Minibinder design against aphid replication factor A protein 3

A tyrosine on a loop marks this site on replication factor A protein 3 from Aphidomorpha, alongside an aspartate-rich loop and a largely hydrophobic helix face. All structures and binding effects described here were computed, not measured.

Target sequence: MESVTIPTRAYVNGSFLQKFTDKAVTLIGNVLKVSPDGKSLTMQTTDDQVVTVNFHEPIDSALDGWVEVHGLAKDKGTVAGESYYNLPSSITDDFDKPQFNEAVSLIFSLSNPLK

Starting binder, 70 residues: SNNALPYRVLVDYFGGKMTQSMAKVFLEAKKAGAKFSSPEEVRRYARENVGVELSEEETERLFEYLKANQ

Predicted starting complex, target first:
């Protein structure tokens, strides 16, 4: 039996975020706002939740569109952001958000979603 | 149409042991509540319900993943 390799940074959506408090996550969202100091990103997740990502250093104030964020999940729908990048339109055109959310739910039904 | 993101979630979770073809079949089988007793049933399901031709290695590995997680 071949072992399954557990990813170091799990894909989540807004609904699963708080189940991953203090764990490394990958979160995809559509940019709503970057704060004036560039350290806070507000985005709408694939399941239509609003999440705030807080960065230690300023990010691109012109950031828009779909982004992938790597960071640590925190309380109350926030993420301590470590890195981010825009997803190219070749990936996000025709993006099937409901199927993405189903895939996220599926992988956490395969693993223990609490630990 | 490049709708790779949902399958990328599964490919990433299985650490490169799952191809995109396998991920499509896995996701469809789970949505349908399909159960399998043999690798050949998985290969037939992939062809008939998902429109995907799995290799022998893909078929055997996918069957193991589906069985372990049903």
């Amino acid at each position: 039996m071949e072992s399954v390799t557990i990813p170091t940074r799990a894909y989540v959506n807004g609904s699963f975020l708080q189940k991953f408090t203090d764990k490394a996550v990958t979160l995809i969202g559509n940019v709503l706002k970057v704060s004036p100091d560039g350290k806070s990103l507000t985005m709408q997740t694939t399941d239509d939740q609003v999440v705030t990502v807080n960065f230690h250093e300023p990010i691109d104030s012109a950031l828009d569109g779909w982004v992938e964020v790597h960071g640590l999940a925190k309380d109350k729908g926030t993420v301590a952001g470590e890195s981010y990048y825009n997803l190219p339109s070749s990936i996000t055109d025709d993006f099937d958000k409901p199927q993405f959310n189903e895939a996220v739910s599926l992988i956490f039904s395969l693993s223990n979603p609490l630990k | 149409s490049n709708n790779a993101l949902p399958y990328r979630v599964l490919v990433d979770y299985f650490g490169g042991k799952m191809t995109q073809s396998m991920a499509k079949v896995f996701l469809e089988a789970k949505k349908a509540g399909a159960k399998f007793s043999s690798p050949e049933e998985v290969r037939r399901y992939a062809r008939e319900n998902v429109g995907v031709e799995l290799s022998e290695e893909e078929t055997e590995r996918l069957f193991e993943y589906l069985k372990a997680n049903q």

Binder helix 1 initially lay against target Y11, I91, F95 and the helix face from Q99 to L110, with support from binder helices 2 and 4. Each variant was made from, and compared with, the best design so far, called the parent.

1. For N69W, predicted binding was lower. The tryptophan in helix 4 touched target L110, as the asparagine had, while binder L10 lost target A103 and binder F26 lost target L110. The added bulk may have disturbed nearby packing.

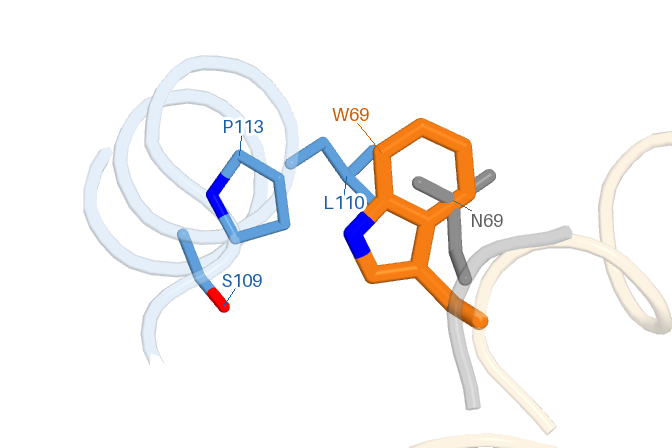
N69W near target S109, L110 and P113, with the old side chain gray, the new one orange and target residues blue. Throughout, dashed lines are the polar contacts of just the one model drawn; the discussion ignores those that don't recur across predictions.

2. The predicted binding verdict on Y7H with L10W was much worse. In helix 1, Y7 had grazed target Q99 and L10 had rested on target A103. The variant could not be placed reliably, so its contacts offered no explanation.

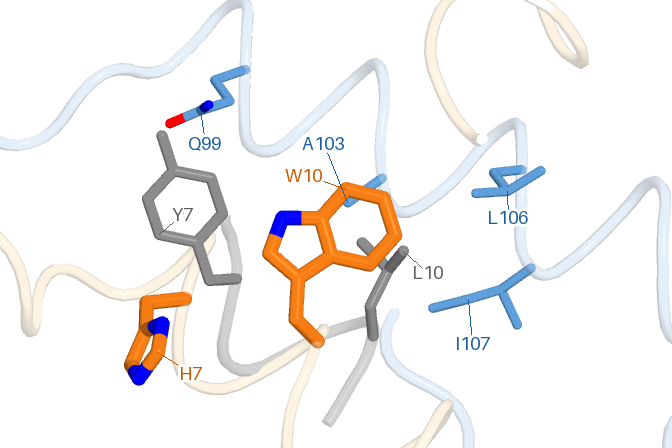
L10W and Y7H near target Q99, A103, L106 and I107.

3. Versus the parent, P6V with L27F was predicted to bind better. V6 in helix 1 kept the proline's contacts with target Q99 and F100. F27 in helix 2 retained target Q99 and A103 and added E102 and L106. The broader ring plausibly covered the helix face better, though neither mutation was tested alone. This variant became the parent.

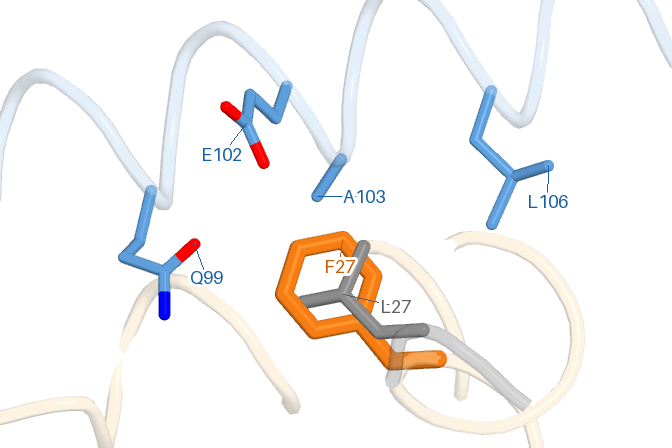
L27F with target Q99, E102, A103 and L106.

4. The call for L5I, Y13R and F14D, all in helix 1, was that predicted binding fell sharply. I5 kept target F95 and F100 but lost I28 and I91. R13 hydrogen-bonded to the target I107 backbone but gave up L110 and P113, while D14 met target L114 instead of brushing L110. Poorer hydrophobic coverage was a likely cost.

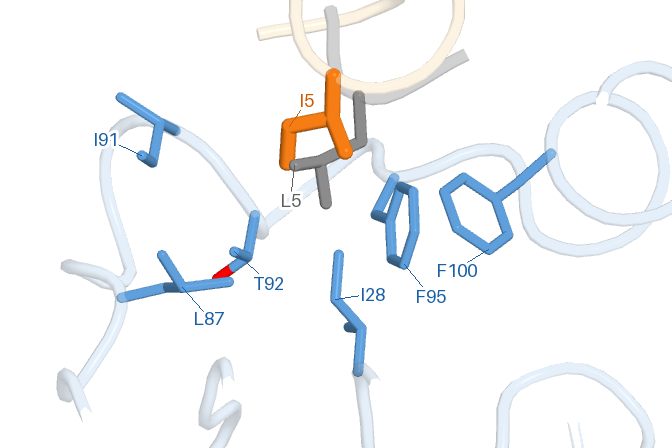
L5I among target I28, I91, F95 and F100.

5. With N2E, D12F and E28H, the target was expected to be held far more weakly. N2, in the N-terminal loop, had hydrogen-bonded to the target backbone at S90, D93, D94 and D96. Binder D12 had leaned on target Y11, while E28 in helix 2 had no lasting contact. No dependable binding arrangement emerged, leaving the cause unresolved.

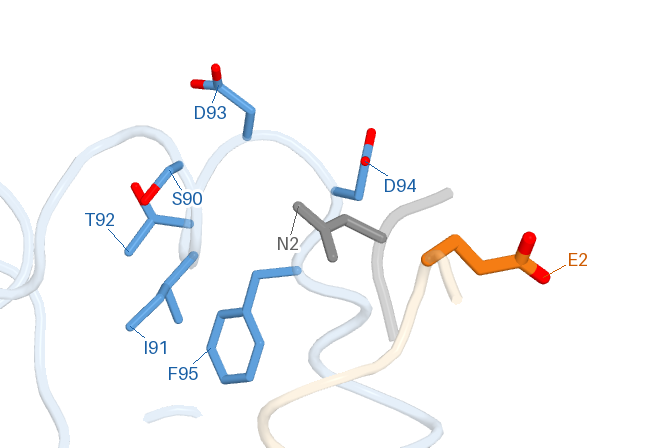
N2E beside the target stretch from S90 to F95.

6. With the parent as the baseline, F26M with N69T greatly lowered predicted affinity. Both positions still touched target L110, but position 26 in helix 2 lost target L106, as did its neighbor F27. Replacing a rigid ring with flexible methionine may have loosened this patch, although N69T could also have contributed.

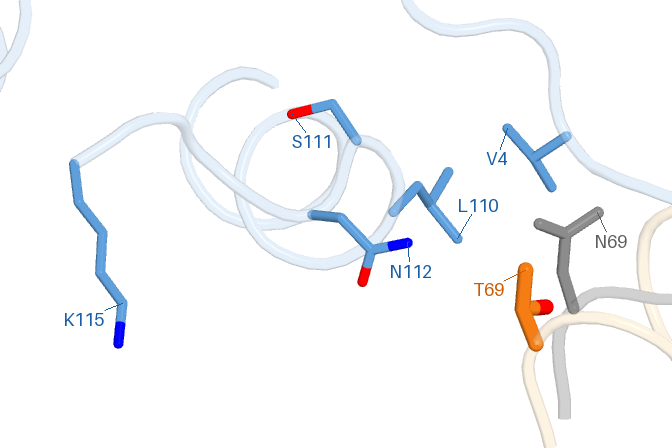
N69T near target L110, S111 and N112.

7. For R8P with D12P, predicted binding was much lower. Binder position 8 lost its salt bridge to target E68, both positions left target Y11, and P12 met target P7 instead. Proline lacks a backbone NH, so helix 1 may also have been distorted.

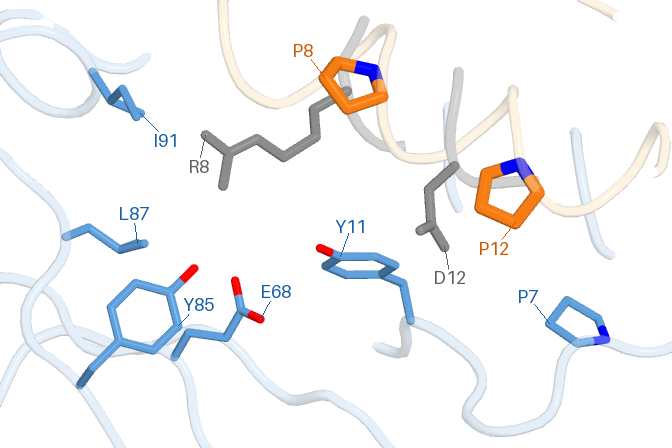
R8P and D12P near target P7, Y11 and E68.

8. The computed verdict on L5W, V6N and K30F was greatly worsened binding. W5 gained target Y11 and L87 but lost F100. N6 also left target F100 and hydrogen-bonded to the D96 backbone, while F30 in helix 2 stayed on target L106. The binder shifted and shed N-terminal hydrogen bonds, perhaps to accommodate the tryptophan.

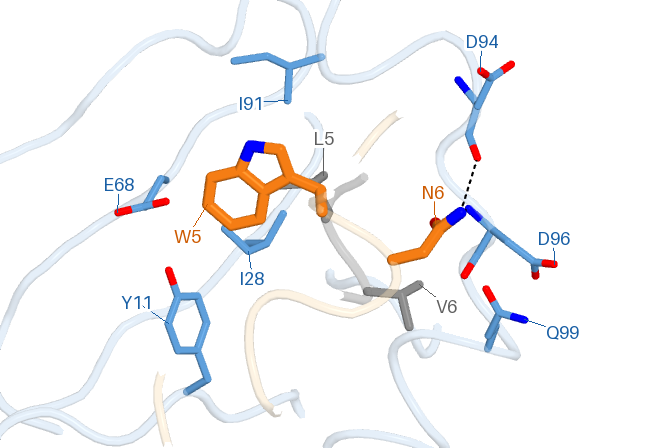
L5W and V6N near target Y11, I28, I91, D96 and Q99.

9. Versus the parent, L10F was predicted to bind better. The parent's leucine in helix 1 reached only target I107, whereas phenylalanine spanned A103, L106 and I107. The ring appeared to fill this hydrophobic patch well enough to outweigh binder F26 losing target L106. L10F was carried forward.

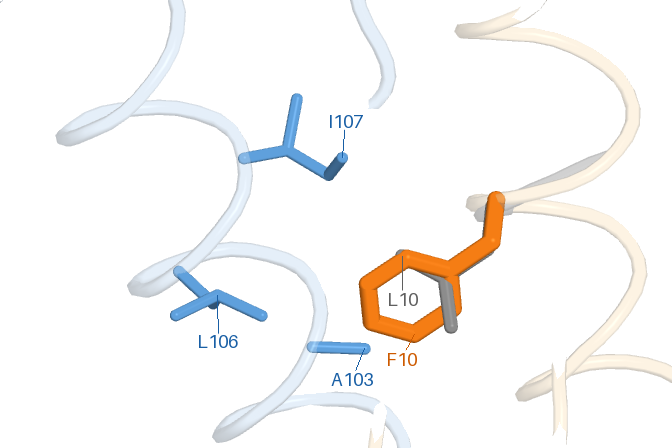
L10F with target A103, L106 and I107.

10. The call for S1Q with V9F was a steep drop in predicted binding. At the N terminus, Q1 lost the serine's hydrogen bonds to target D94 and D96. F9 in helix 1 added target V104, but binder Y13 lost target I6 and L110, and binder F27 lost target E102. The larger ring may have propped the surfaces apart.

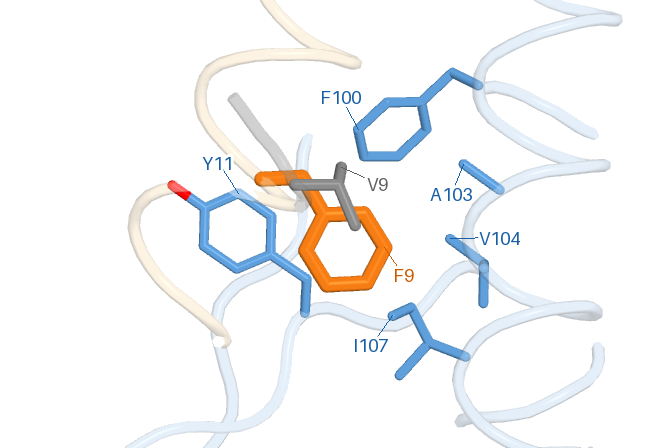
V9F among target Y11, F100, A103, V104 and I107.

11. Were F10P adopted, the target was predicted to be held far more weakly. Proline only skimmed target I107, where phenylalanine had covered A103, L106 and I107. It probably both emptied the patch and strained helix 1.

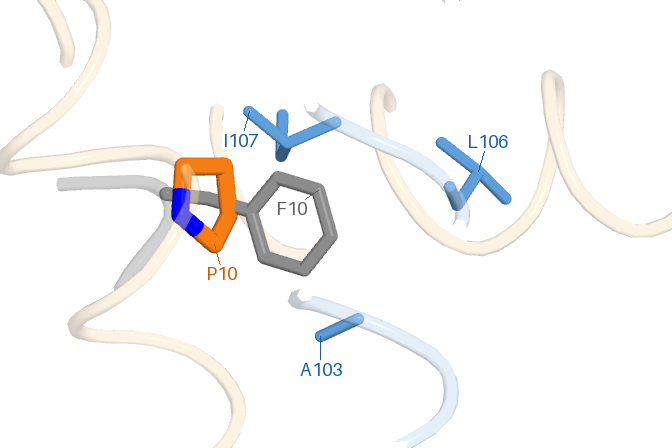
F10P with target A103, L106 and I107.

12. Taking the parent as the baseline, P39A with E53D left predicted affinity about level. Neither position, in helix 3 and a loop respectively, had a persistent target contact before or after. The parent was retained.

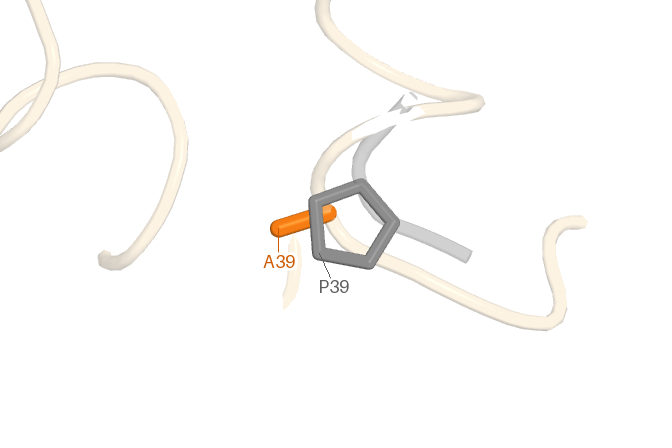
P39A, with no target residue close enough to draw.

13. For N3Q, Q20E and S21D, modelled binding was lower. Q3, in the N-terminal loop, hydrogen-bonded to target D96, which the asparagine had only brushed. Positions 20 and 21 in helix 2 stayed off the interface, yet binder R8 lost its salt bridge to target E68, and binder V9 lost target A103 and I107. The new negative charges may have acted indirectly.

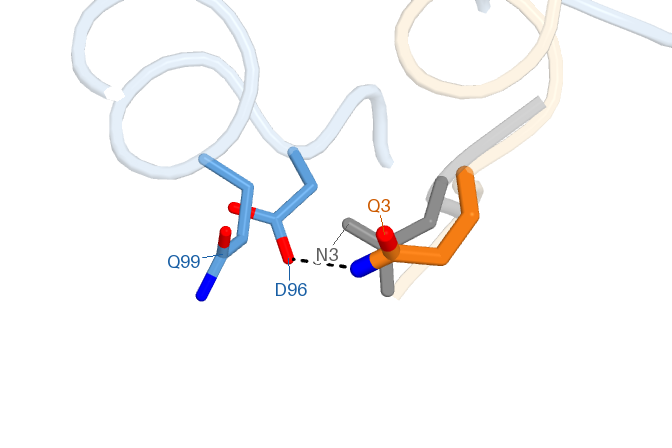
N3Q near target D96 and Q99.

14. The predicted verdict on N3Q, P39A and Y65L was improved binding. Q3 again hydrogen-bonded to target D96, plausibly through its longer reach. A39 stayed off the interface, and L65 in helix 4 dropped the tyrosine's faint contacts with target E2 and V4. Since N3Q had also appeared in a losing variant, it could not take sole credit. All three mutations entered the parent.

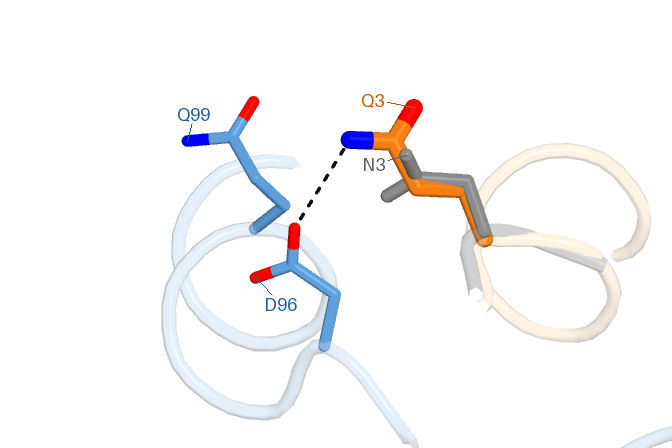
N3Q alongside target D96 and Q99.

15. Versus the parent, A4I with K30V was predicted to bind worse. I4 in helix 1 kept target I91, and V30 kept target L106. Elsewhere, binder R8 and D12 lost their hydrogen bonds to target Y11, and the salt bridge to target E68 broke, suggesting an indirect cost.

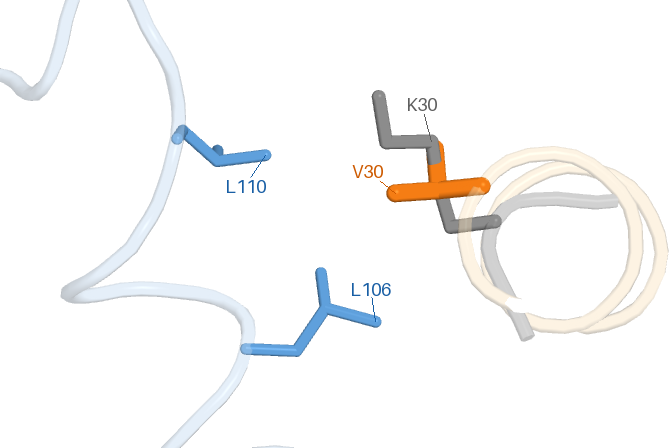
K30V near target L106 and L110.

16. The call for Q3L with A32L was that predicted binding went down. L3 lay against target D96 and Q99 but could not make the glutamine's hydrogen bond to D96. Position 32 in helix 2 remained off the interface, making that bond the likelier explanation.

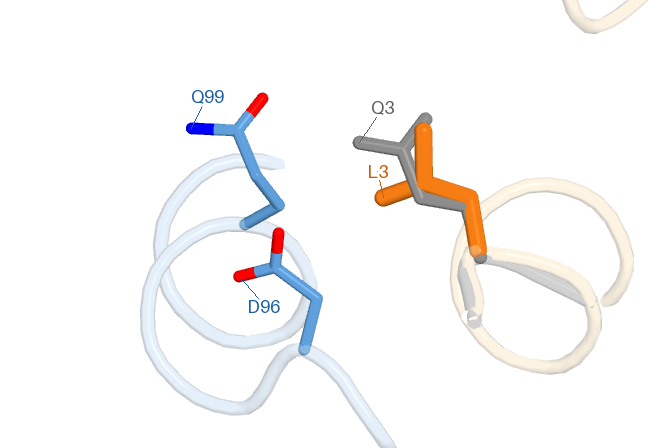
Q3L near target D96 and Q99.

17. With F26V and F27K adopted, the target was expected to be held much more weakly. V26 no longer reached target L110. K27 hydrogen-bonded to target Q99 but gave up the ring's packing across Q99, E102, A103 and L106. A polar contact apparently could not replace the aromatic surface of helix 2.

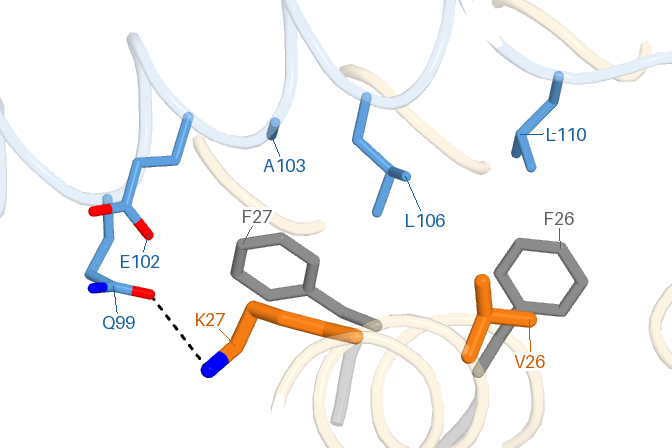
F27K and F26V near target Q99, E102, A103, L106 and L110.

18. Against the parent baseline, V6I with D12S greatly lowered predicted affinity. I6 kept target Q99 and F100, and S12 still touched target Y11 but lacked the aspartate's hydrogen bond. Binder R8 also lost its hydrogen bond to target Y11, and binder Q3 left target D96. Either extra bulk or the shorter polar side chain could have upset these interactions.

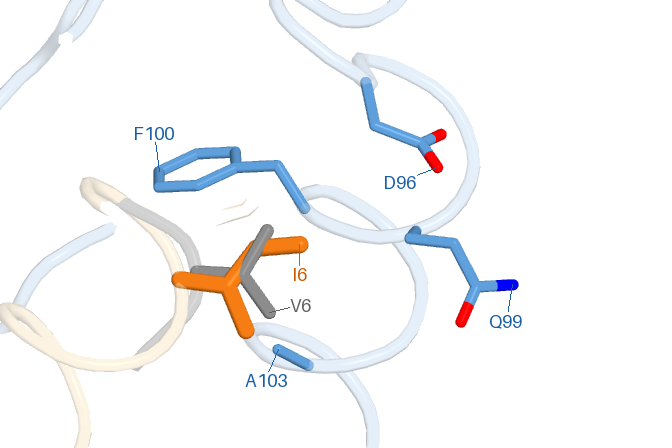
V6I near target D96, Q99, F100 and A103.

The best design was variant 14, which carried N3Q, P6V, L10F, L27F, P39A and Y65L. It was predicted to bind far better than the start, with a confidently modelled interface.

Final binder: SNQALVYRVFVDYFGGKMTQSMAKVFFEAKKAGAKFSSAEEVRRYARENVGVELSEEETERLFELLKANQ

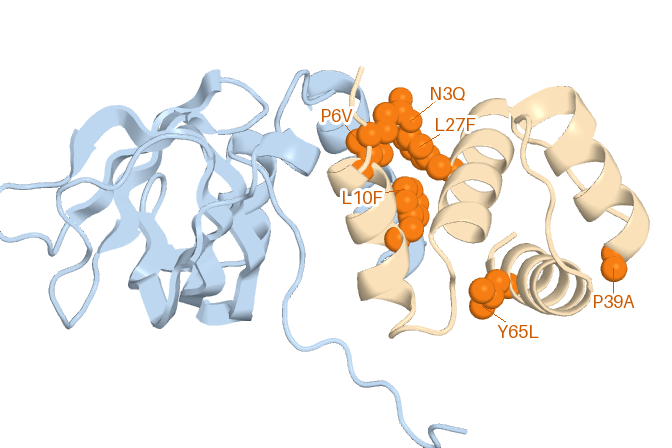
The final complex, with the target pale blue, the binder pale orange and side chains that differ from the start as orange spheres.

The predictions favored aromatic coverage of the target helix face at A103, L106, I107 and L110, supplied by binder F10, Y13, F26 and F27. Only the benefit of F10 was isolated. Around target I91, F95 and F100, they favored moderate aliphatic side chains: binder L5, V6 and V9. Polar partners completed the preferred interface, with binder S1, N2 and Q3 along the target's aspartate-rich loop, binder R8 paired with target E68, and binder R8 and D12 hydrogen-bonded to target Y11.

The predictions disfavored proline in the middle of binder helix 1, tryptophan at binder positions 5, 10 or 69, extra bulk at 9, charged replacements at 13 or 27, and loss of the polar partners. Most of these cautions came from combined mutations, so blame at any single position remained an inference.